User: The target is a TonB-dependent receptor plug domain-containing protein from Sphingobacterium: MMVRVSGIVTDAQTGKPLPEVEYVIVNSRNGNIPYLTDSIGKFEFYEIRSGFIGTSKRVKLNFQKDHFQKQTVILKAGDHHVVVKLKREDTSL

The starting design is a 92-residue minibinder: NKEEAKEAINKYVEETKIVLRGLLKLAKRNKDPKKQGKYIYKSIAKNAKEDLLEYYEYYSKKGLLTKKEYEKIVKDLMKSLKKIFNEYFGNQ

Structure prediction before any mutation:
């Protein structure tokens, strides 16, 4: 069964898309490979979870970018156009 | 039945090729794209062998898949996955 998810990452404060956000699929069969959002903040992931019926359809993603708080989201297979909003780290004083 | 078994396996095979292409495209944006792409390819190939063995064990007990058919499916898929990897990272 193929698991598919996609969406965009935005700055929670400005609403602007965030390119080059590192994301890792924590529960991947292929290990913790880091990927990057593209120039419009898009992320996507594909995986075959099993050759047999009844496997998990959940995708756990960790998002990370310098000066932003790390965020973990759990998506379901077929979740498309998801918006992930990263909050900036508090750098004021 | 046998037609349903063949359709399930063919769907798995086609989806595996789609996944490899999608992940290799993503790997091109990363640091050391060829190293990551090779790791992805090897992991997918290993997982596909394991998954196809599960299909074979399930369907062969029901008389729906012969050992010869299984061996050809595995061989053809491994060849296709190698071809896909080389399309992204071969001779560059």

How does it sit?

Reply: It binds through two helices in the model. On the first, Tyr12, Val19, Leu23 and Leu26 cover target strand residues, including Tyr35 and Glu44 through Ile48. The second meets the target's loop residues Arg29, Asn30, Ile33 and Phe52. All structures and binding changes here come from computer predictions rather than measurements.

User: What would you anticipate from tyrosine in place of the binder's Leu26?

Reply: A predicted decline. Tyrosine keeps leucine's packing on the target's Tyr35 and Glu44 and adds a hydrogen bond to Glu44. However, the binder's Arg29 loses its bond to the target's Leu36 backbone. The larger ring may fit less comfortably.

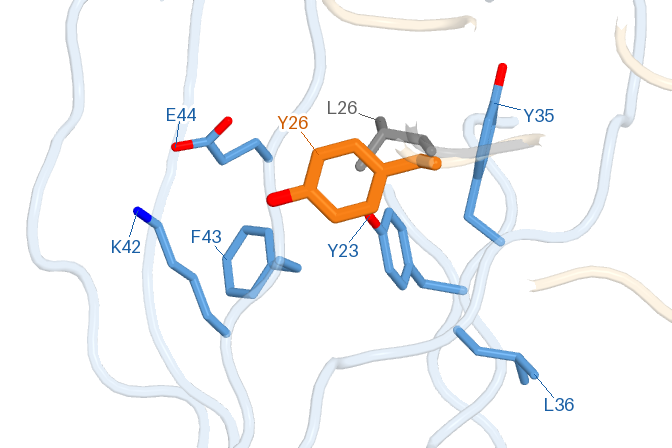
Tyrosine replacing Leu26 near target Tyr35 and Glu44, with the old side chain gray, the new orange and target residues blue. These views use one predicted model apiece and draw its polar contacts as dashes; the text counts only contacts that most of the models share.

User: Are histidine in place of Tyr12 and tyrosine in place of Val19 tolerated?

Reply: No, predicted affinity falls, and the model finds no reliable placement for the binder. Tyr12 originally rests on the target's Ile48, and Val19 nestles among Met2, Tyr46, Glu47 and Ile48. Crowding there is plausible, but either swap could be responsible.

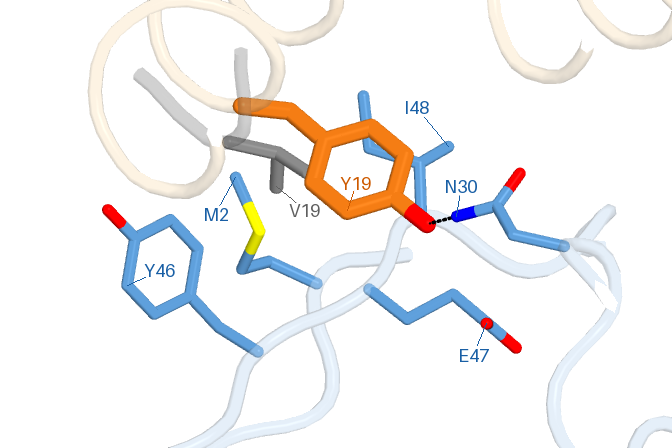
Tyrosine replacing Val19 near target Met2, Tyr46, Glu47 and Ile48.

User: Is the effect of aspartate for Glu15, alanine for Thr16 and histidine for Gln36 positive, negative or null?

Reply: Positive, as modelled. Asp15 keeps the target's Met2 and adds Ile48, which Ala16, like threonine, only grazes. His36 lies against the target's Ile33 and Pro34, where glutamine hardly reaches. The swaps share the credit, and this variant becomes the parent for what follows.

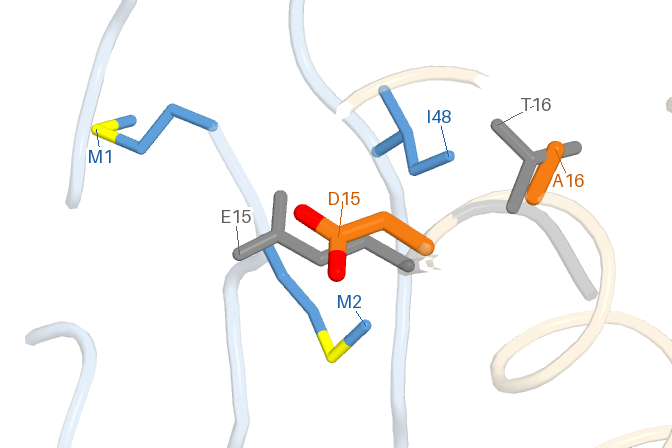
Aspartate replacing Glu15 and alanine replacing Thr16 near target Met1, Met2 and Ile48.

User: Do lysines in place of the binder's Leu23 and Arg29 enhance binding?

Reply: No, they reduce predicted binding. Position 23 trades packing on the target's Phe45 and Tyr46 for a Tyr46 backbone bond and contact with Glu47. Lys29 loses arginine's hold on Leu36 and Asp38. A charge probably suits that aromatic patch poorly, though both swaps may contribute.

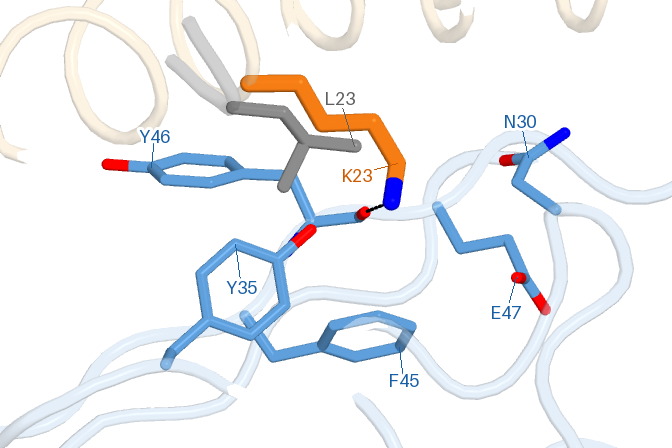
Lysine replacing Leu23 near target Phe45, Tyr46 and Glu47.

User: What would you expect from serine for Val19, asparagine for Leu26 and glutamate for His36?

Reply: A large predicted decline, with no dependable binding pose. Three packing residues become polar or charged at once, which likely weakens their hydrophobic contacts.

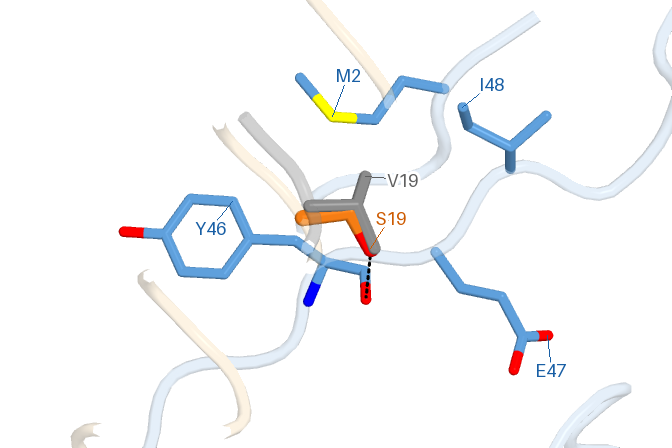
Serine replacing Val19 near target Met2, Tyr46, Glu47 and Ile48.

User: Is isoleucine in place of Leu23 tolerated?

Reply: Yes, and predicted affinity even improves. Isoleucine keeps the target's Phe45 and exchanges Tyr46 for Tyr35, while the binder's Leu26 picks up Tyr46. Although Asp15 leaves Ile48, branching nearer the backbone seems to fit this aromatic patch better. This is the new parent.

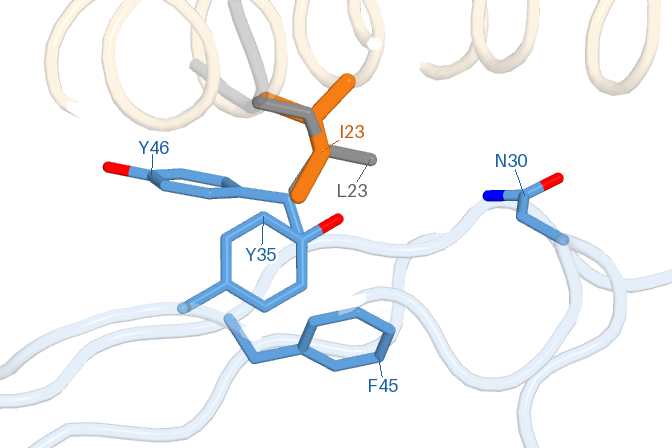
Isoleucine replacing Leu23 near target Tyr35, Phe45 and Tyr46.

User: What is the effect of leucine back in place of Ile23, with asparagine for Leu26?

Reply: Strongly negative in the prediction. Leu23 keeps the target's Tyr35 and Phe45. Asn26 touches Tyr35 and bonds to the Glu44 backbone, but gives up packing on Glu44 and Tyr46. That loss probably compounds the cost of undoing isoleucine.

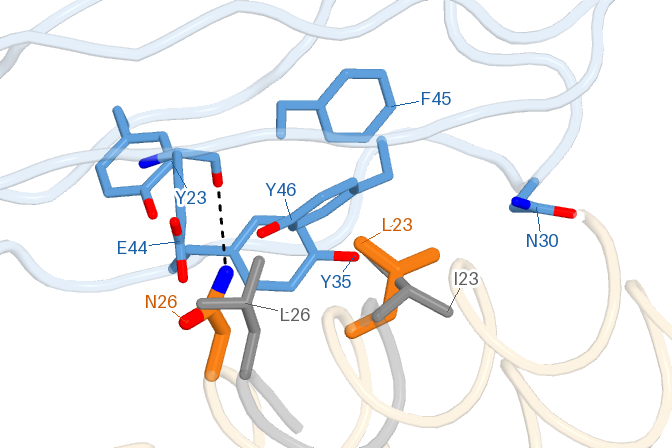
Asparagine replacing Leu26 and leucine replacing Ile23 near target Tyr35, Glu44, Phe45 and Tyr46.

User: Does tyrosine for Leu26, with lysine for Glu50, enhance binding?

Reply: No, computed binding drops sharply. Tyr26 bonds to the target's Glu44 but leaves Tyr35 and Tyr46, and the binder's Ile23 shifts from Phe45 to Tyr46. Lys50 makes no lasting contact, and its charge may be unwelcome near the target's Arg29.

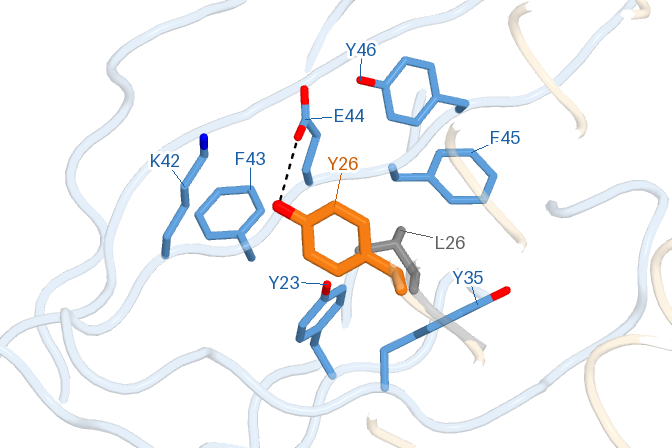
Tyrosine replacing Leu26 near target Tyr35, Glu44 and Tyr46.

User: What would you anticipate from glutamine for Tyr39 and lysine for Glu54?

Reply: A predicted improvement. Gln39 retains packing on the target's Ile33, and its amide adds a bond to the target's Asn30 backbone. Position 54 exchanges a hydrogen bond to Ser50 for packing on Phe52, which suits lysine's long hydrocarbon stem. Both swaps carry forward into the parent.

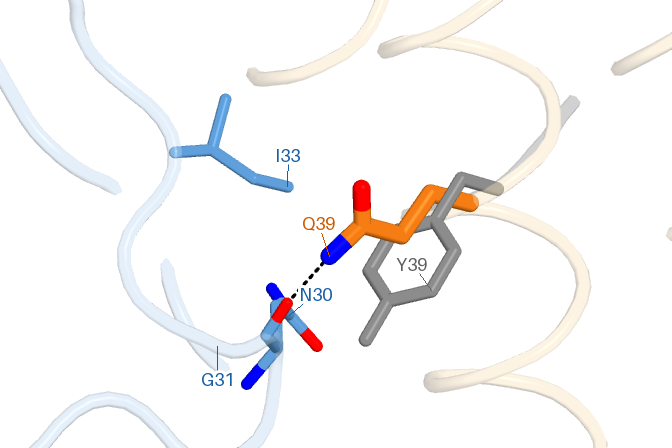
Glutamine replacing Tyr39 near target Asn30, Gly31 and Ile33.

User: Does the binder tolerate valine for Ile23, methionine for Arg29 and arginine for Asn30?

Reply: No, modelled affinity is lost. Arg30 keeps the bond to the target's Pro34 backbone and adds packing on Pro34, Tyr35 and Leu36, while Met29 meets Asp38. But the smaller Val23 trades Tyr35 and Phe45 for Tyr46, and the binder's His36 leaves Pro34. Those losses may outweigh the gains.

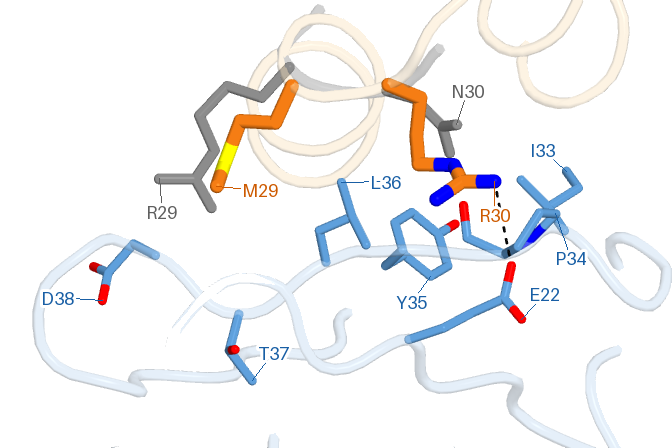
Arginine replacing Asn30 and methionine replacing Arg29 near target Pro34, Tyr35, Leu36 and Asp38.

User: Is tryptophan in place of Ala16 positive, negative or null?

Reply: Strongly negative, by prediction. Tryptophan packs on the target's Ile48, which alanine only brushes, but the binder's Asp51 and Tyr55 lose their bonds to the target's Ser50 backbone. The bulky ring may wedge the second helix away.

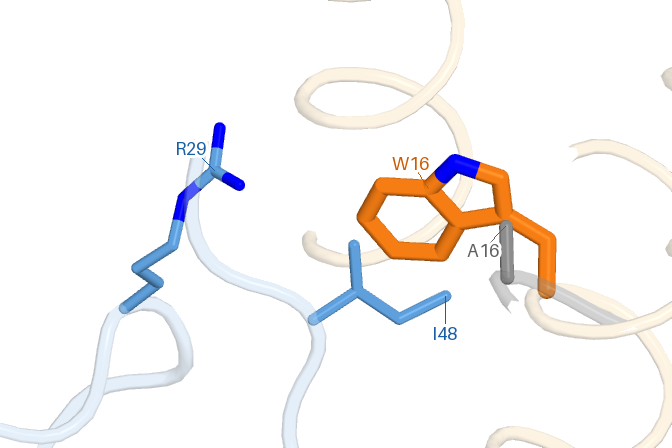
Tryptophan replacing Ala16 near target Arg29 and Ile48.

User: Do leucines for the binder's Ile18 and Ile44, with glutamate for its Asn30, enhance binding?

Reply: No, they lower predicted binding. Leu44 gains packing on the target's Ile48, but Leu18 scarcely reaches Met2. Glu30 touches Tyr35 and loses the Pro34 backbone bond, plausibly because a carboxylate cannot donate a hydrogen bond as asparagine's amide can.

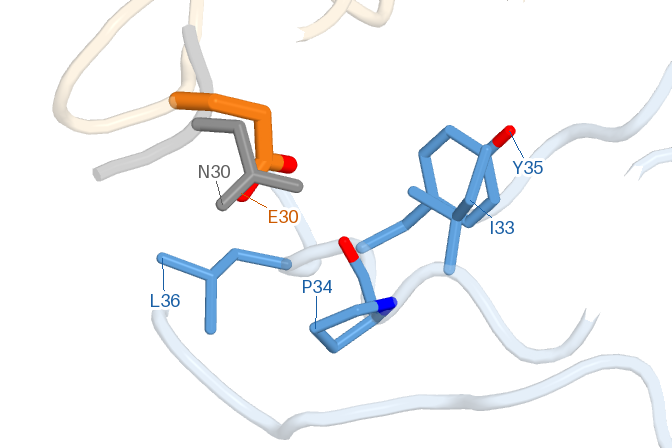
Glutamate replacing binder Asn30 near target Pro34 and Tyr35.

User: What would you expect from threonine for Ala16, lysine for Gln39 and glutamate for Lys54?

Reply: A steep predicted decline. Thr16 still only skims the target's Ile48. Lys39 keeps Ile33 but loses the bond to the target's Asn30, and Glu54 slips almost off Phe52. Asp51 and Tyr55 also release the target's Ser50, so several losses coincide.

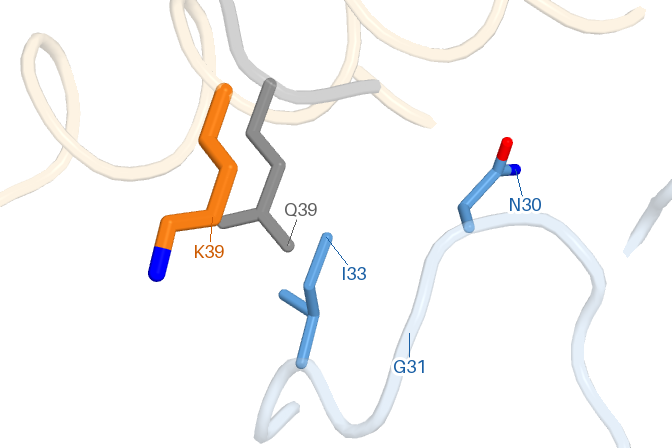
Lysine replacing Gln39 near target Asn30, Gly31 and Ile33.

User: Are tyrosines in place of Ile23 and His36 tolerated?

Reply: No, predicted affinity falls a long way. The binder's Tyr23 keeps isoleucine's partners and adds packing and a backbone bond at the target's Tyr46. Tyr36 retains Ile33 and Pro34. Asp51 loses its Ser50 bond, but the contacts do not explain so large a drop.

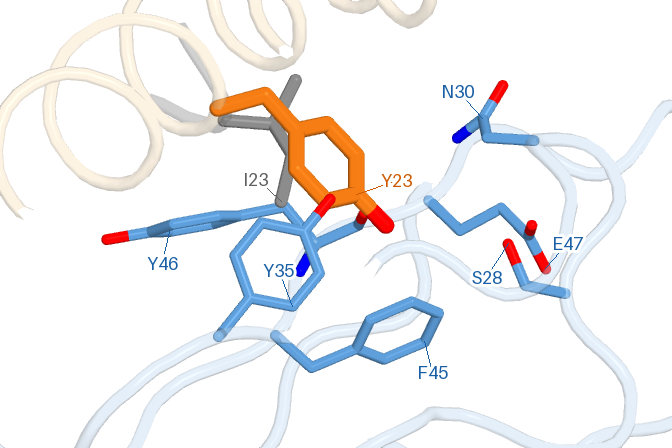
Tyrosine replacing Ile23 near target Tyr35, Phe45 and Tyr46.

User: What is the effect of glutamate for Asp15, tyrosine for Ile23 and valine for Ile44?

Reply: Strongly negative, as computed. Glu15 adds bonds to the target's Met1 and Met2 backbone, the new tyrosine extends to its Asn30, Tyr46 and Glu47, and Val44 stays marginal. Again the contacts offer no clear cause, though both tyrosine variants suggest position 23 has limited room.

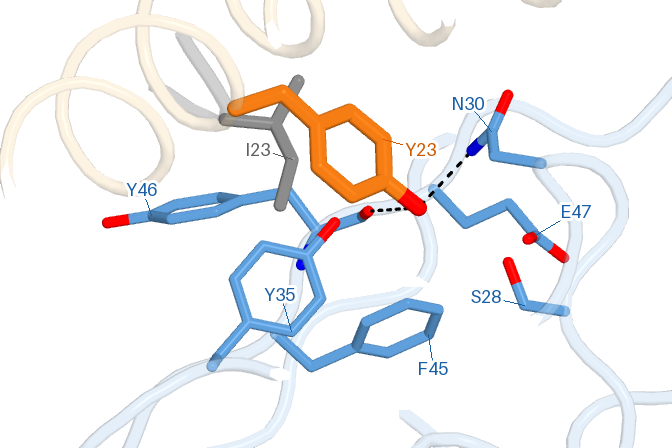
Tyrosine replacing Ile23 near target Asn30, Tyr35, Phe45, Tyr46 and Glu47.

User: Does arginine in place of His36 enhance binding?

Reply: No, predicted binding is essentially unaltered. Arginine only brushes the target's Ile33 and Pro34, while the binder's Arg29 engages Leu36 and Asp38, perhaps compensating. The parent keeps histidine.

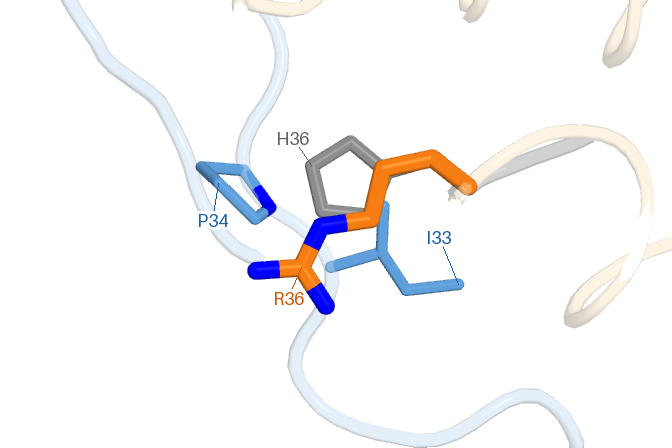
Arginine replacing His36 near target Ile33 and Pro34.

User: What would you anticipate from valine for Ile18 and arginines for Tyr55 and Tyr58?

Reply: Essentially no predicted change. Val18 still covers the target's Met2, and Arg55 reproduces tyrosine's Ser50 backbone bond and Phe52 packing. Arg58 largely leaves Phe52 and Asp51 loses its Ser50 bond, apparently at little net cost. The parent stays.

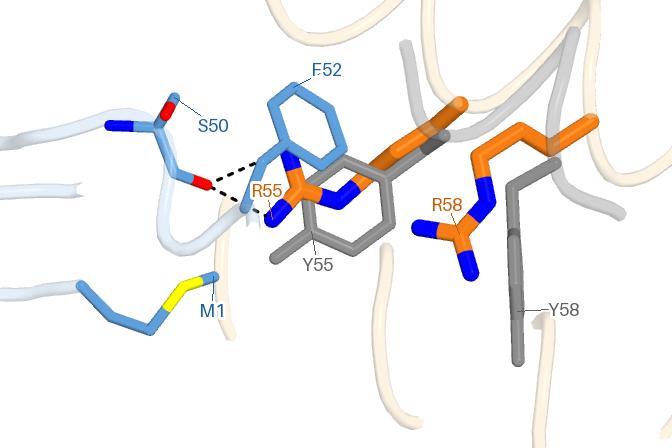
Arginines replacing Tyr55 and Tyr58 near target Ser50 and Phe52.

User: Are leucine for Tyr12 and valine for Lys54 tolerated?

Reply: No, the predicted loss is large. Leu12 hardly reaches the target's Ile48, Val54 loses Phe52, and Asp51 and Tyr55 let go of Ser50. Both replacements may simply be too short.

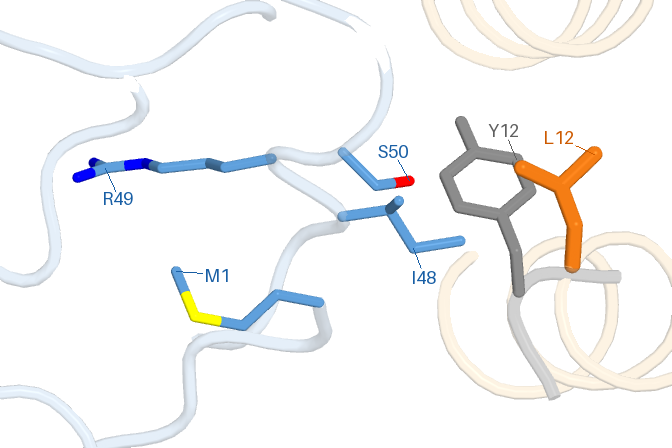
Leucine replacing Tyr12 near target Ile48, Arg49 and Ser50.

User: Which design comes out best?

Reply: The parent carrying Asp15, Ala16, Ile23, His36, Gln39 and Lys54. It has a confidently modelled interface and is predicted to bind far better than the start: NKEEAKEAINKYVEDAKIVLRGILKLAKRNKDPKKHGKQIYKSIAKNAKEDLLKYYEYYSKKGLLTKKEYEKIVKDLMKSLKKIFNEYFGNQ

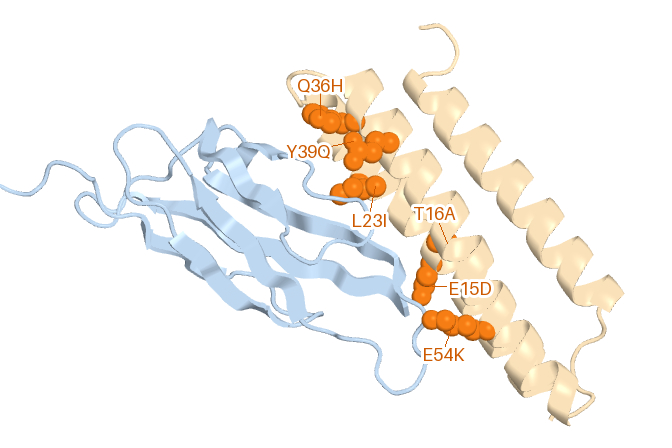
The final complex, with the target pale blue, the binder pale orange and changed side chains as orange spheres.

User: What does this target want from a binder?

Reply: The predictions favor compact hydrophobic side chains over its strands: Val19, Ile23 and Leu26 against the target's Tyr35 and Glu44 through Ile48, with Tyr12 also reaching Ile48. Position 16 does best small.

At the loops, they favor hydrogen bonds from the binder's Asn30, Gln39 and Ser43, a salt bridge from Asp51 to the target's Arg29, and long side chains at 54 and 55 against Phe52. The best design also bonds to the target's Ser50 backbone through Asp51 and Tyr55, and losing both bonds accompanies large declines. Positions 18, 36, 55 and 58 allow some variation.

Avoid tryptophan at 16, and be wary of large rings or polar side chains at 19, 23 and 26, although many of those swaps appear only in combination. An extra hydrogen bond there does not reliably improve predicted binding.